# Nanobody design against small ribosomal subunit protein bS6

The target was small ribosomal subunit protein bS6.

Target sequence: MPLYESTFILRQDIPVHDIHKITDHFVQIVLKEGGSLVKKEYWGLRTLSYEIRKNKKGHYMLLGLSCDAPAVKNLERQYKIDENVINFMTVKVDSLTDVPSPMMQTPSDLGALGNNYTE

Starting nanobody, numbered sequentially along the chain: QVQLQESGGGLVQPGGSLRLSCAASGFNFGNYVMYWVRQAPEKGLEWVSVILYDGSDKYYADSVKGRFTVSRDNAKNTLYLQMNSLKPEDAAQYYCAKVNVYYGRRQFDVRGQGTQVTVSS

This is the structural model for those sequences.
């Protein structure tokens, strides 16, 4: 089964509770298409290299996915039509690490991350 | 070496309940998104539920939503599935799994023999 890292960025003014709801919607799209969620990491609110749709910051979310190409195409279509998603990028990868990515160790503008990765 | 051992299956009547367990060892269980999957005769594997890391995030297949509850105890390296209001279409071999993290492998890393759930009047 192919593996992907799909990163999407949400508008800076989204409350944390709504970030989880929006992310759950995208996860369910992948699950219904026969894909699997391998990892989910919220990287927090971070400064963008460029202003995007009047946002100077954005909420970064990483999804590690095991799915086929049609599932990725559908997910990216859903990103494009969602007004809360200001940018995204999906990359095919050879493996997904079982440890938290380095971004989970880097402070966000929110300080402590809302994602509880530890036991 | 990764080990997964399922238990708690059996024969129940429609509307009955079962609680499945999955004992895990040989990997850092708390770092993994865990799945319950099932296989009915002459069918492929079907995912049933997903539970993330500390157990706070959970997802269910539409066919079981509201009837099944997944949970985990990371201190005991154990995954659970509470199955209520069981229907004949729930009859299957149930497996716990993690997702394969390497390209070119099957989606689910099924290691155990599973546990059979049979629903009949």
């Amino acid at each position: 089964m192919p593996l992907y890292e799909s990163t999407f960025i949400l508008r800076q003014d989204i409350p944390v509770h709504d970030i989880h709801k929006i992310t759950d919607h995208f996860v369910q799209i992948v699950l219904k298409e026969g894909g699997s969620l391998v990892k989910k990491e919220y990287w927090g609110l971070r400064t963008l290299s460029y202003e995007i749709r009047k946002n100077k910051k954005g909420h970064y979310m990483l999804l590690g996915l095991s799915c086929d190409a049609p599932a990725v195409k559908n997910l990216e279509r859903q990103y494009k039509i969602d007004e809360n998603v200001i940018n995204f990028m999906t990359v095919k990868v050879d493996s997904l690490t079982d440890v938290p990515s380095p971004m989970m160790q880097t402070p966000s503008d929110l300080g402590a991350l809302g994602n509880n990765y530890t036991e | 070496q990764v080990q997964l051992q399922e238990s708690g299956g059996g024969l129940v009547q429609p509307g009955g309940s079962l609680r499945l367990s999955c004992a895990a060892s040989g990997f850092n269980f708390g770092n993994y998104v865990m799945y319950w999957v099932r296989q009915a005769p002459e069918k492929g594997l079907e995912w049933v539920s997903v539970i993330l890391y500390d157990g706070s995030d959970k997802y269910y297949a539409d066919s079981v939503k509201g009837r099944f509850t997944v949970s985990r105890d990371n201190a005991k390296n154990t995954l659970y599935l509470q199955m209520n209001s069981l229907k004949p279409e729930d009859a299957a071999q149930y497996y716990c799994a993690k997702v394969n993290v390497y390209y070119g492998r099957r989606q689910f890393d099924v290691r155990g023999q599973g546990t059979q759930v049979t629903v009949s009047s």

All structures here were computed models, and the binding outcomes were predictions drawn from them, not measurements.

## Round 1: N31R

N31, in the binder's CDR1, only grazed target D98 and was replaced with arginine. Predicted affinity was essentially unchanged, so the starting design remained the incumbent. R31 brushed target D98 and T118, and binder D57 gained a hydrogen bond to target N116. The new positive charge formed no salt bridge with D98, which may explain why it added so little.

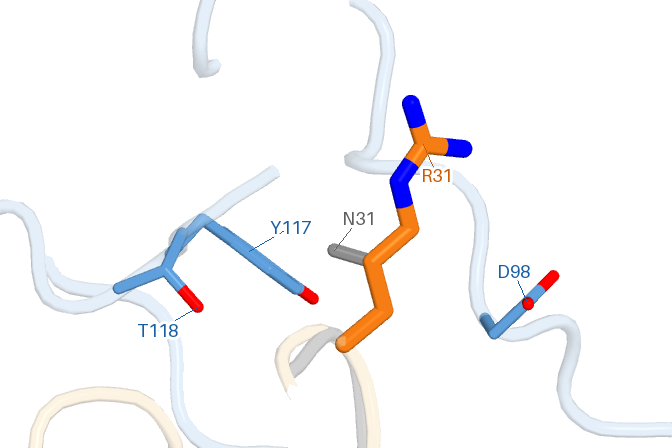
Binder replacement N31R, with the old side chain in gray, the new one in orange, and target D98, Y117 and T118 in blue. Each close-up shows one of several predicted models, with close polar atoms joined by dashes; only those that persist from model to model count as bonds in the text.

## Round 2: Y32K and D57W

Y32K replaced a CDR1 tyrosine that lay against target D98 and hydrogen-bonded to it, while D57W replaced a CDR2 aspartate salt-bridged to target K40. The pair was predicted to weaken binding and was dropped.

Binder K32 formed a salt bridge with D98. W57 hydrogen-bonded to target D24 and rested on D24, V27 and L37, while binder Y59 lost its hold on D24 and binder L52 lost L37. The bulky indole may have displaced its neighbors while leaving K40 without a charge partner, though neither replacement was tested alone.

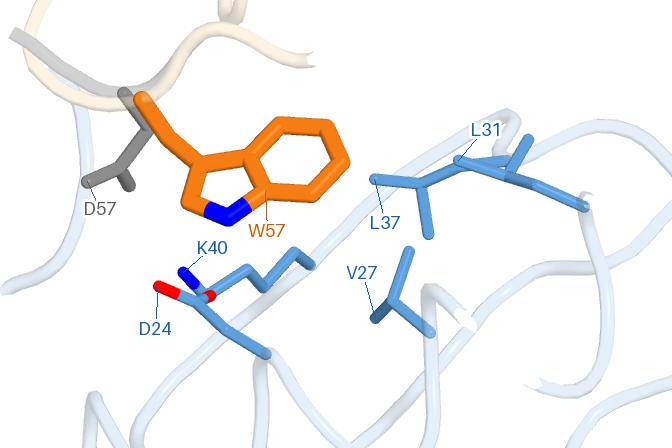
Binder replacement D57W with target D24, V27, L31, L37 and K40.

## Round 3: V33I

V33I added one carbon to a CDR1 side chain that touched target V38. Predicted affinity was higher, and the variant became the incumbent. I33 kept V38 and also reached target L37 and K39. Isoleucine is branched like valine but longer, so it probably filled spare room along this target strand without disturbing the fit.

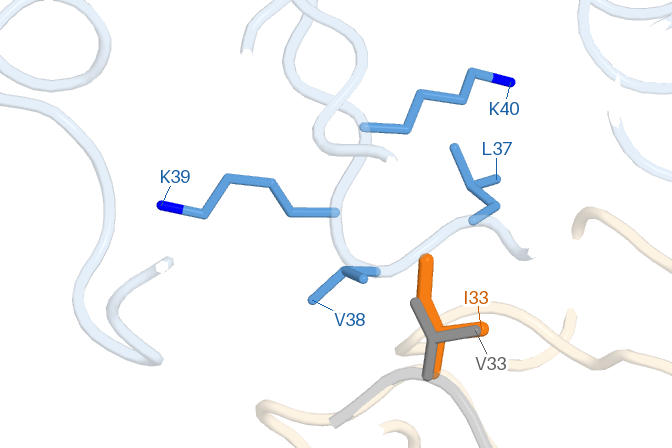
Binder replacement V33I with target L37, V38, K39 and K40.

## Round 4: Y35R and D57S

Y35R replaced a CDR1 tyrosine that sat on target S36 and hydrogen-bonded to the L37 backbone. D57S removed a charge that paired with target K40 but also lay near the acidic target D24. Together they were predicted to be very harmful, and neither was kept. The variant could not be placed reliably on the target, so its contacts offered no explanation. A flexible, charged arginine may have been a poor substitute for the ring and hydroxyl of Y35.

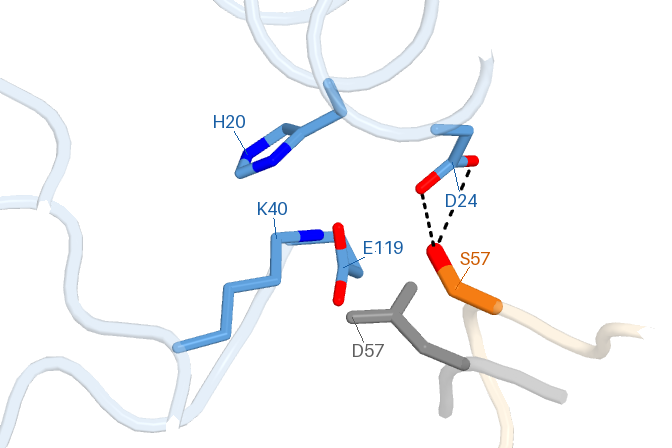
Binder replacement D57S with target H20, D24, K40 and E119.

## Round 5: Y32F, I33V and Y102F

Y32F removed the hydroxyl from a residue hydrogen-bonded to target D98, I33V shortened the side chain spanning target L37 to K39, and Y102F altered a CDR3 ring resting on target S95. Predicted affinity was lower, and the incumbent stayed. Both phenylalanines kept their packing, but the bond to D98 disappeared and V33 reached only target V38. Either loss could have outweighed a new hydrogen bond between binder Y59 and target K40.

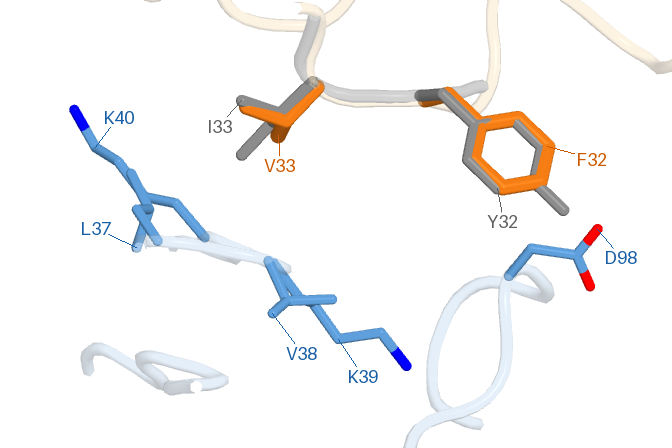
Binder replacements I33V and Y32F with target L37, V38, K39, K40 and D98.

## Round 6: N31R, N100S and Y103S

N31R returned alongside two CDR3 replacements, N100S and Y103S. N31 had only brushed target D98, as N100 had target L3, while Y103 lay against target D94 and shared a backbone hydrogen bond with it. The combination was predicted to strengthen binding, and all three were carried forward.

R31 now rested on target D98 and Y117, and S100 stayed marginal. S103 kept both D94 interactions and added target L3, while binder G104 gained a backbone hydrogen bond with target M1. Smaller side chains may have let CDR3 settle closer to the target's N-terminus, but the gain could not be assigned to any one replacement.

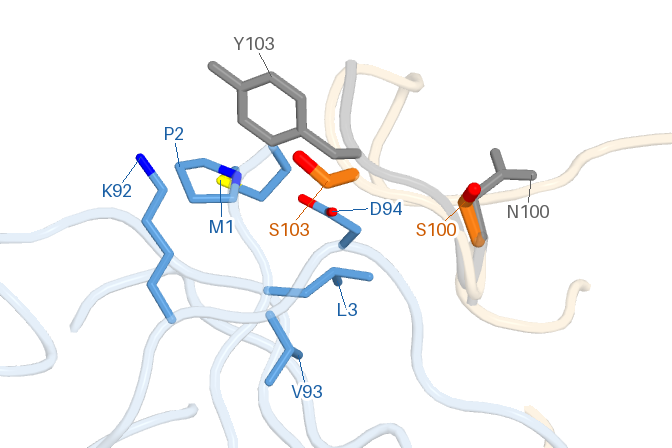
Binder replacements Y103S and N100S with target M1, P2, L3 and D94.

## Round 7: Y53A

Y53A cut back a CDR2 tyrosine that hydrogen-bonded to the backbone of target K40 and leaned on target N116. The replacement was predicted to be harmful and was discarded. A53 made no lasting contact, binder I33 lost target K39, and binder L52 lost target L37. The tyrosine therefore seemed to support its neighbors' packing as well as making contacts of its own.

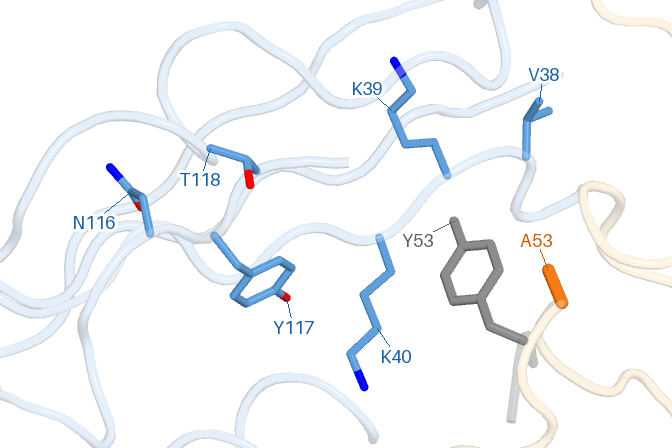
Binder replacement Y53A with target K39, K40, N116 and Y117.

## Round 8: Y35F and Y53R

Y35F removed the hydroxyl that bonded to the backbone of target L37, and Y53R replaced the tyrosine touching target K40 and N116. Predicted affinity was much lower, so the incumbent was retained.

F35 lay against target L31 and S36 without the hydrogen bond, and R53 only skimmed target D98. Binder Y60 and D62 gained polar contacts with target Q28 and K32, respectively, but binder Y32, I33 and Y59 each lost some packing. Giving up both bonds to the target strand's backbone was a plausible cause, though each replacement's share was unclear.

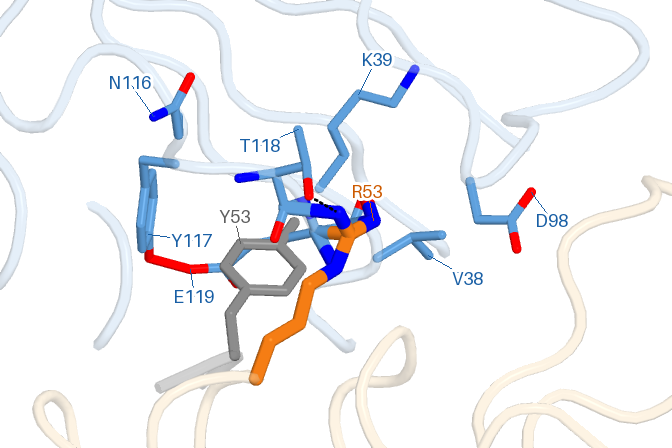
Binder replacement Y53R with target K39, D98, N116 and Y117.

## Round 9: Y53Q

Y53Q put a flexible amide in place of the CDR2 tyrosine that reached the target's K40 backbone and N116. This was predicted to weaken binding and was not adopted. Although glutamine can form hydrogen bonds, Q53 found no stable partner, and binder I33 and L52 lost the same contacts as with alanine. Polarity alone apparently could not stand in for tyrosine's reach and shape.

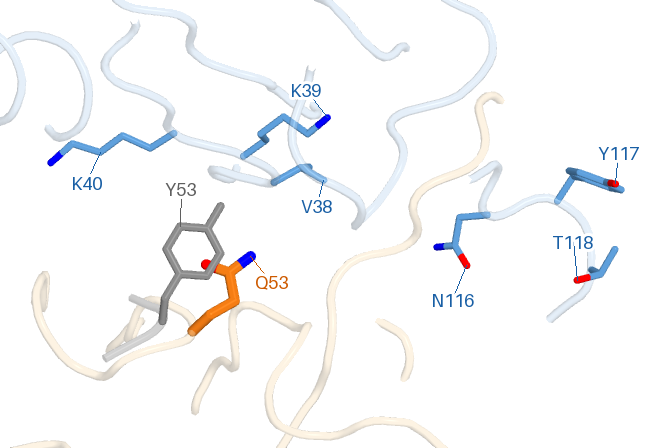
Binder replacement Y53Q with target K39, K40, N116 and Y117.

## Round 10: Y35R and S103F

Y35R again replaced the tyrosine on target S36 and L37, this time with S103F, which enlarged the CDR3 serine beside target L3 and D94. The pair was predicted to weaken binding greatly and was rejected. No dependable binding geometry emerged from which to read contacts. Y35R was shared with round 4, making it the likelier cause, although the phenylalanine could have contributed.

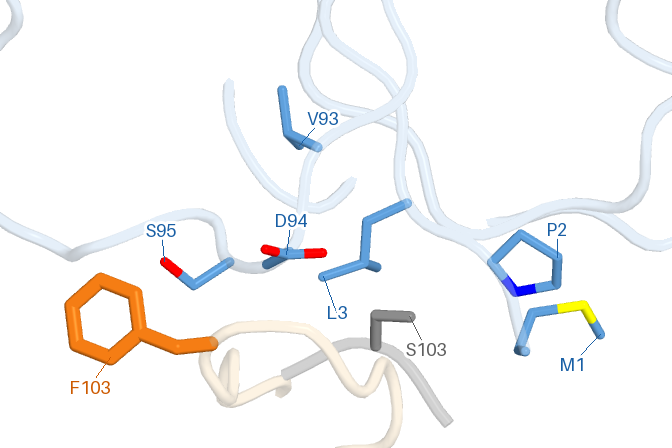
Binder replacement S103F, overlaid on the incumbent's pose, with target M1, L3, D94 and S95.

## Round 11: V101Y, S103Y and Q107R

V101Y, S103Y and Q107R all enlarged CDR3 residues. V101 had side-chain and backbone contacts with target L96, and S103 touched target L3 and D94. Q107 nestled against target M1 and S36, hydrogen-bonding to S36 and to the backbones of target G34 and S66.

Predicted affinity was far lower, and the incumbent stood. The modeled placement was too uncertain to show why. The added bulk may have crowded the loop, and arginine, whose side chain only donates hydrogen bonds, may not have reproduced glutamine's network.

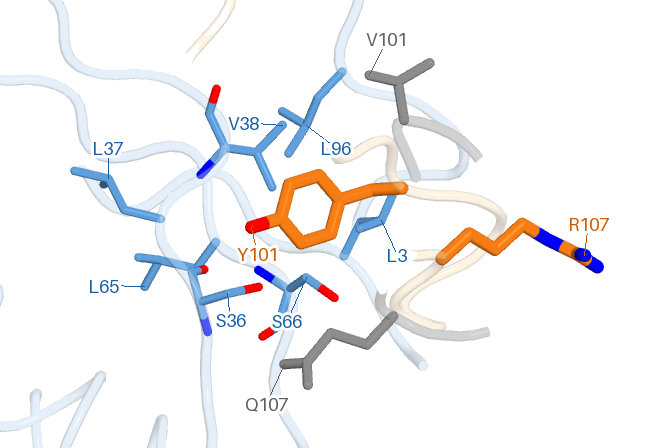
Binder replacements V101Y and Q107R, overlaid on the incumbent's pose, with target L3, S36, V38, S66 and L96.

## Round 12: I33V, S103Y and Q107E

I33V shortened the residue along target L37 to K39, S103Y restored tyrosine beside target L3 and D94, and Q107E made an acid of the amide bonded to target G34, S36 and S66. The set was predicted to be very harmful and was dropped. No trustworthy complex was obtained. V33 and Y103 had both been accommodated in the starting design, so suspicion fell on E107, whose carboxylate cannot donate hydrogen bonds to backbone carbonyls.

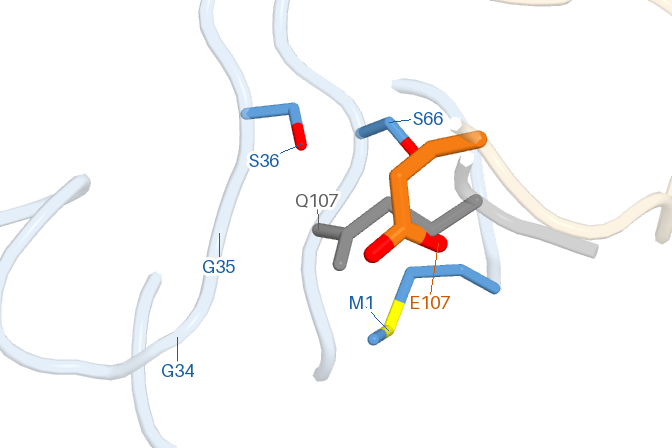
Binder replacement Q107E with target M1, G34, G35, S36 and S66.

## Round 13: S103G and R105L

S103G removed the side chain touching target L3 and D94, and R105L changed a CDR3 residue whose backbone bonded to that of target M1. Predicted affinity was lower, and neither was kept. G103 retained only its backbone bond to D94, while L105 lost the M1 bond and made just glancing contact. Glycine's flexibility or leucine's different shape may have loosened the loop.

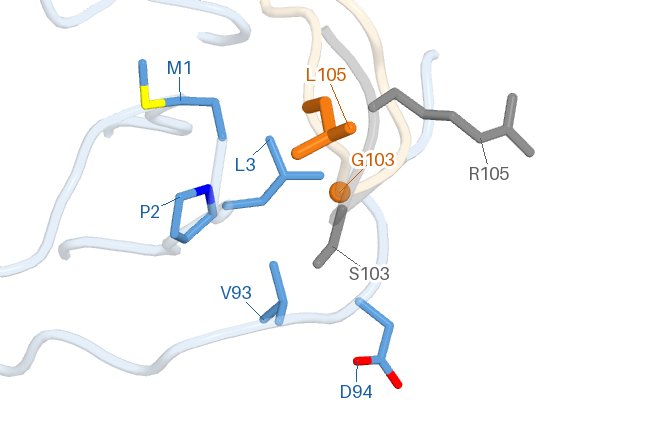
Binder replacements S103G and R105L with target M1, P2, L3 and D94.

## Round 14: L52D and D57S

L52D and D57S together moved a negative charge within CDR2. L52 had rested on target L37 and K40, while D57 paired with K40 but sat close to the like-charged target D24. The change was predicted to be helpful, and this variant became the incumbent.

D52 took over the salt bridge to K40, and S57 hydrogen-bonded to both D24 and K40. The pair probably preserved the attraction to the lysine while relieving repulsion from D24. Its success also pointed to Y35R as the problem in round 4.

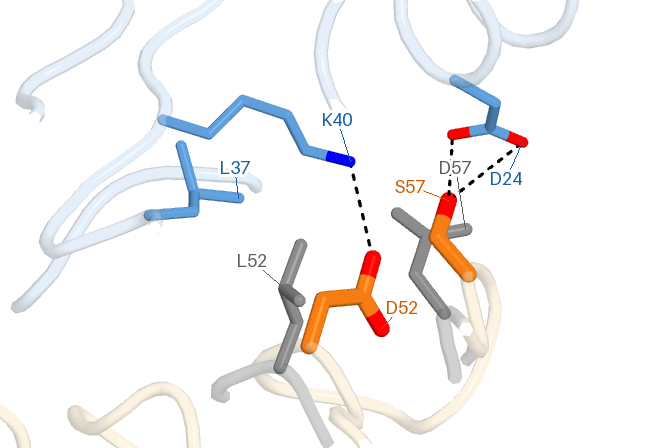
Binder replacements D57S and L52D with target D24, L37 and K40.

## Round 15: S100K, V101Q and G104I

S100K, V101Q and G104I altered CDR3. S100 had lightly touched target L3 and V38, V101 had packed and backbone-bonded with target L96, and G104 had bonded to the backbone of target M1. The trio was predicted to weaken binding sharply and was discarded.

K100 only grazed L3, and I104 kept the M1 bond. Q101 still touched L96 but lost its backbone bond, and binder S103 came away from target L3 and D94 altogether. Part of the loop appeared to have lifted off, though no single replacement could be blamed.

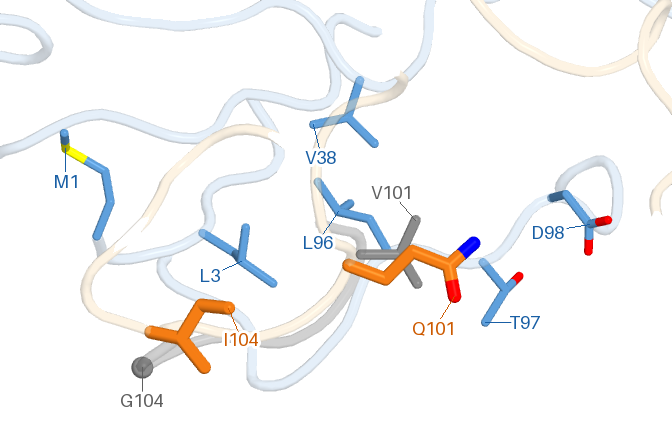
Binder replacements V101Q and G104I with target M1, L3, V38 and L96.

## Round 16: V101R and R105K

V101R replaced the valine on target L96, and R105K swapped the basic residue backbone-bonded to target M1. The pair was predicted to be harmless but no improvement, so the incumbent stayed. Both positions kept their backbone bonds. R101 also reached target V38, T97 and D98 and hydrogen-bonded to the T97 backbone, but its charge lay near target K39, which may have offset those gains.

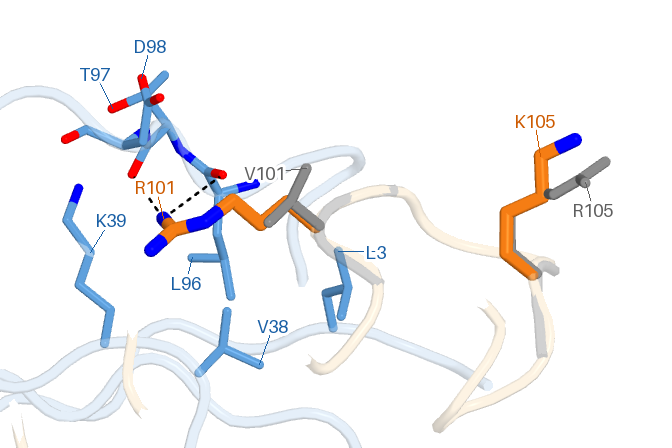
Binder replacements V101R and R105K with target V38, K39, L96, T97 and D98.

## Round 17: Y35M

Y35M, made alone, replaced the tyrosine that lay on target S36 and bonded to the L37 backbone. Predicted affinity was much lower, and the tyrosine was retained. The model gave no reliable arrangement in which to inspect M35. Since every variant lacking Y35 fared very poorly, including the one with phenylalanine, the position probably needed a hydroxyl held in place by a rigid ring.

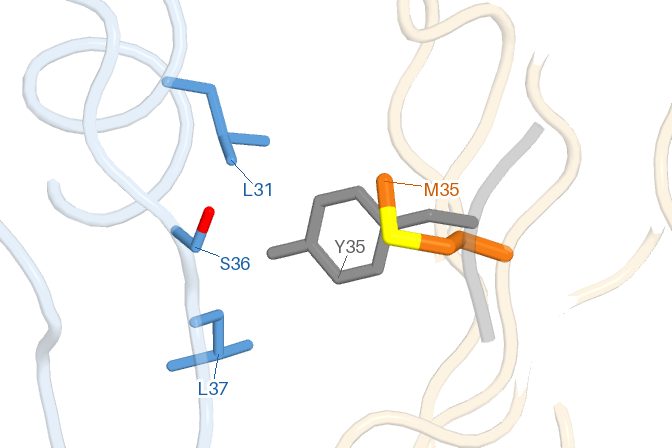
Binder replacement Y35M with target L31, S36 and L37.

## Round 18: Y32K and Y53V

Y32K replaced the tyrosine bonded to target D98, and Y53V the one contacting target K40 and N116. Predicted affinity was about level with that of the incumbent, which was kept.

Binder K32 touched D98 without a hydrogen bond, and V53 had no persistent contact. Elsewhere, binder I33 regained target V38, binder Y59 hydrogen-bonded to target K40, and binder D62 formed a salt bridge with target K32. These gains may have compensated, suggesting that the cost of losing Y53 depended on the substitute and its surroundings.

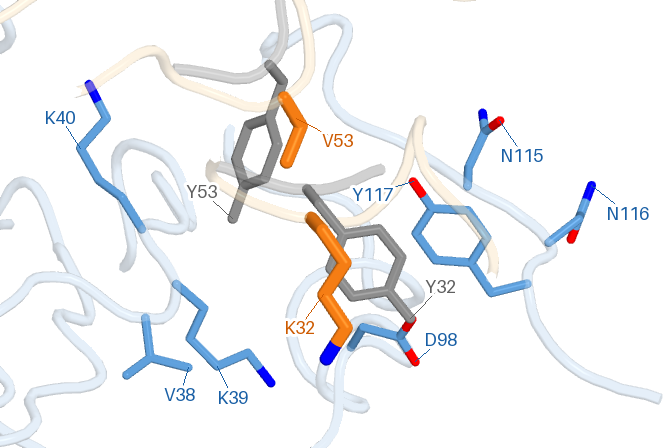
Binder replacements Y53V and Y32K with target V38, K40, D98 and N116.

## Final design

The best design was the round 14 variant, carrying N31R, V33I, L52D, D57S, N100S and Y103S. Its predicted affinity was far higher than that of the starting nanobody, and its interface was modeled with confidence.

Final sequence: QVQLQESGGGLVQPGGSLRLSCAASGFNFGRYIMYWVRQAPEKGLEWVSVIDYDGSSKYYADSVKGRFTVSRDNAKNTLYLQMNSLKPEDAAQYYCAKVSVYSGRRQFDVRGQGTQVTVSS

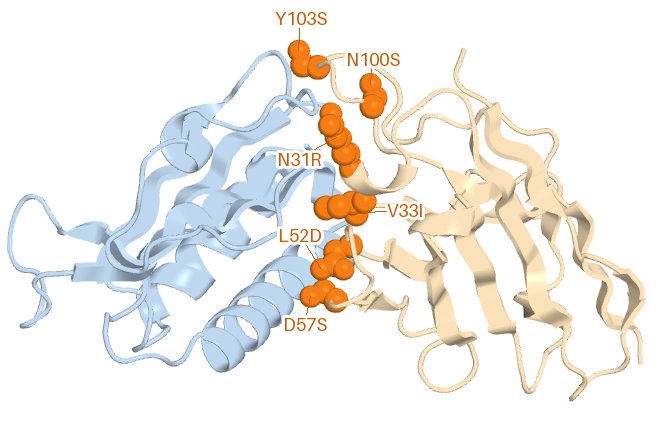
The whole final complex, with the target in pale blue, the binder in pale orange and the side chains that differ from the start as orange spheres.

## What the target wanted from a binder

Along the target strand from S36 to K40, the predictions favored tyrosine at binder position 35 and isoleucine over valine at 33. Tyrosine was also the safest choice at 53, although valine was tolerated alongside Y32K. Near target K40 and D24, they favored an acid at binder position 52 with a small, neutral hydrogen-bonding residue at 57. Binder W47, V50 and Y59 covered the target helix around L31 but were never varied.

In CDR3, the predictions favored intact backbone hydrogen bonds to target M1, D94 and L96, with valine or arginine at binder position 101, serine at 103 and glutamine at 107. These preferences were inferred from combined replacements and were less certain.

The changes to avoid were replacing binder Y35, putting alanine or glutamine at 53, and, on less direct evidence, adding bulk at 57, placing a charge at 107 or pulling the CDR3 backbone away from the target.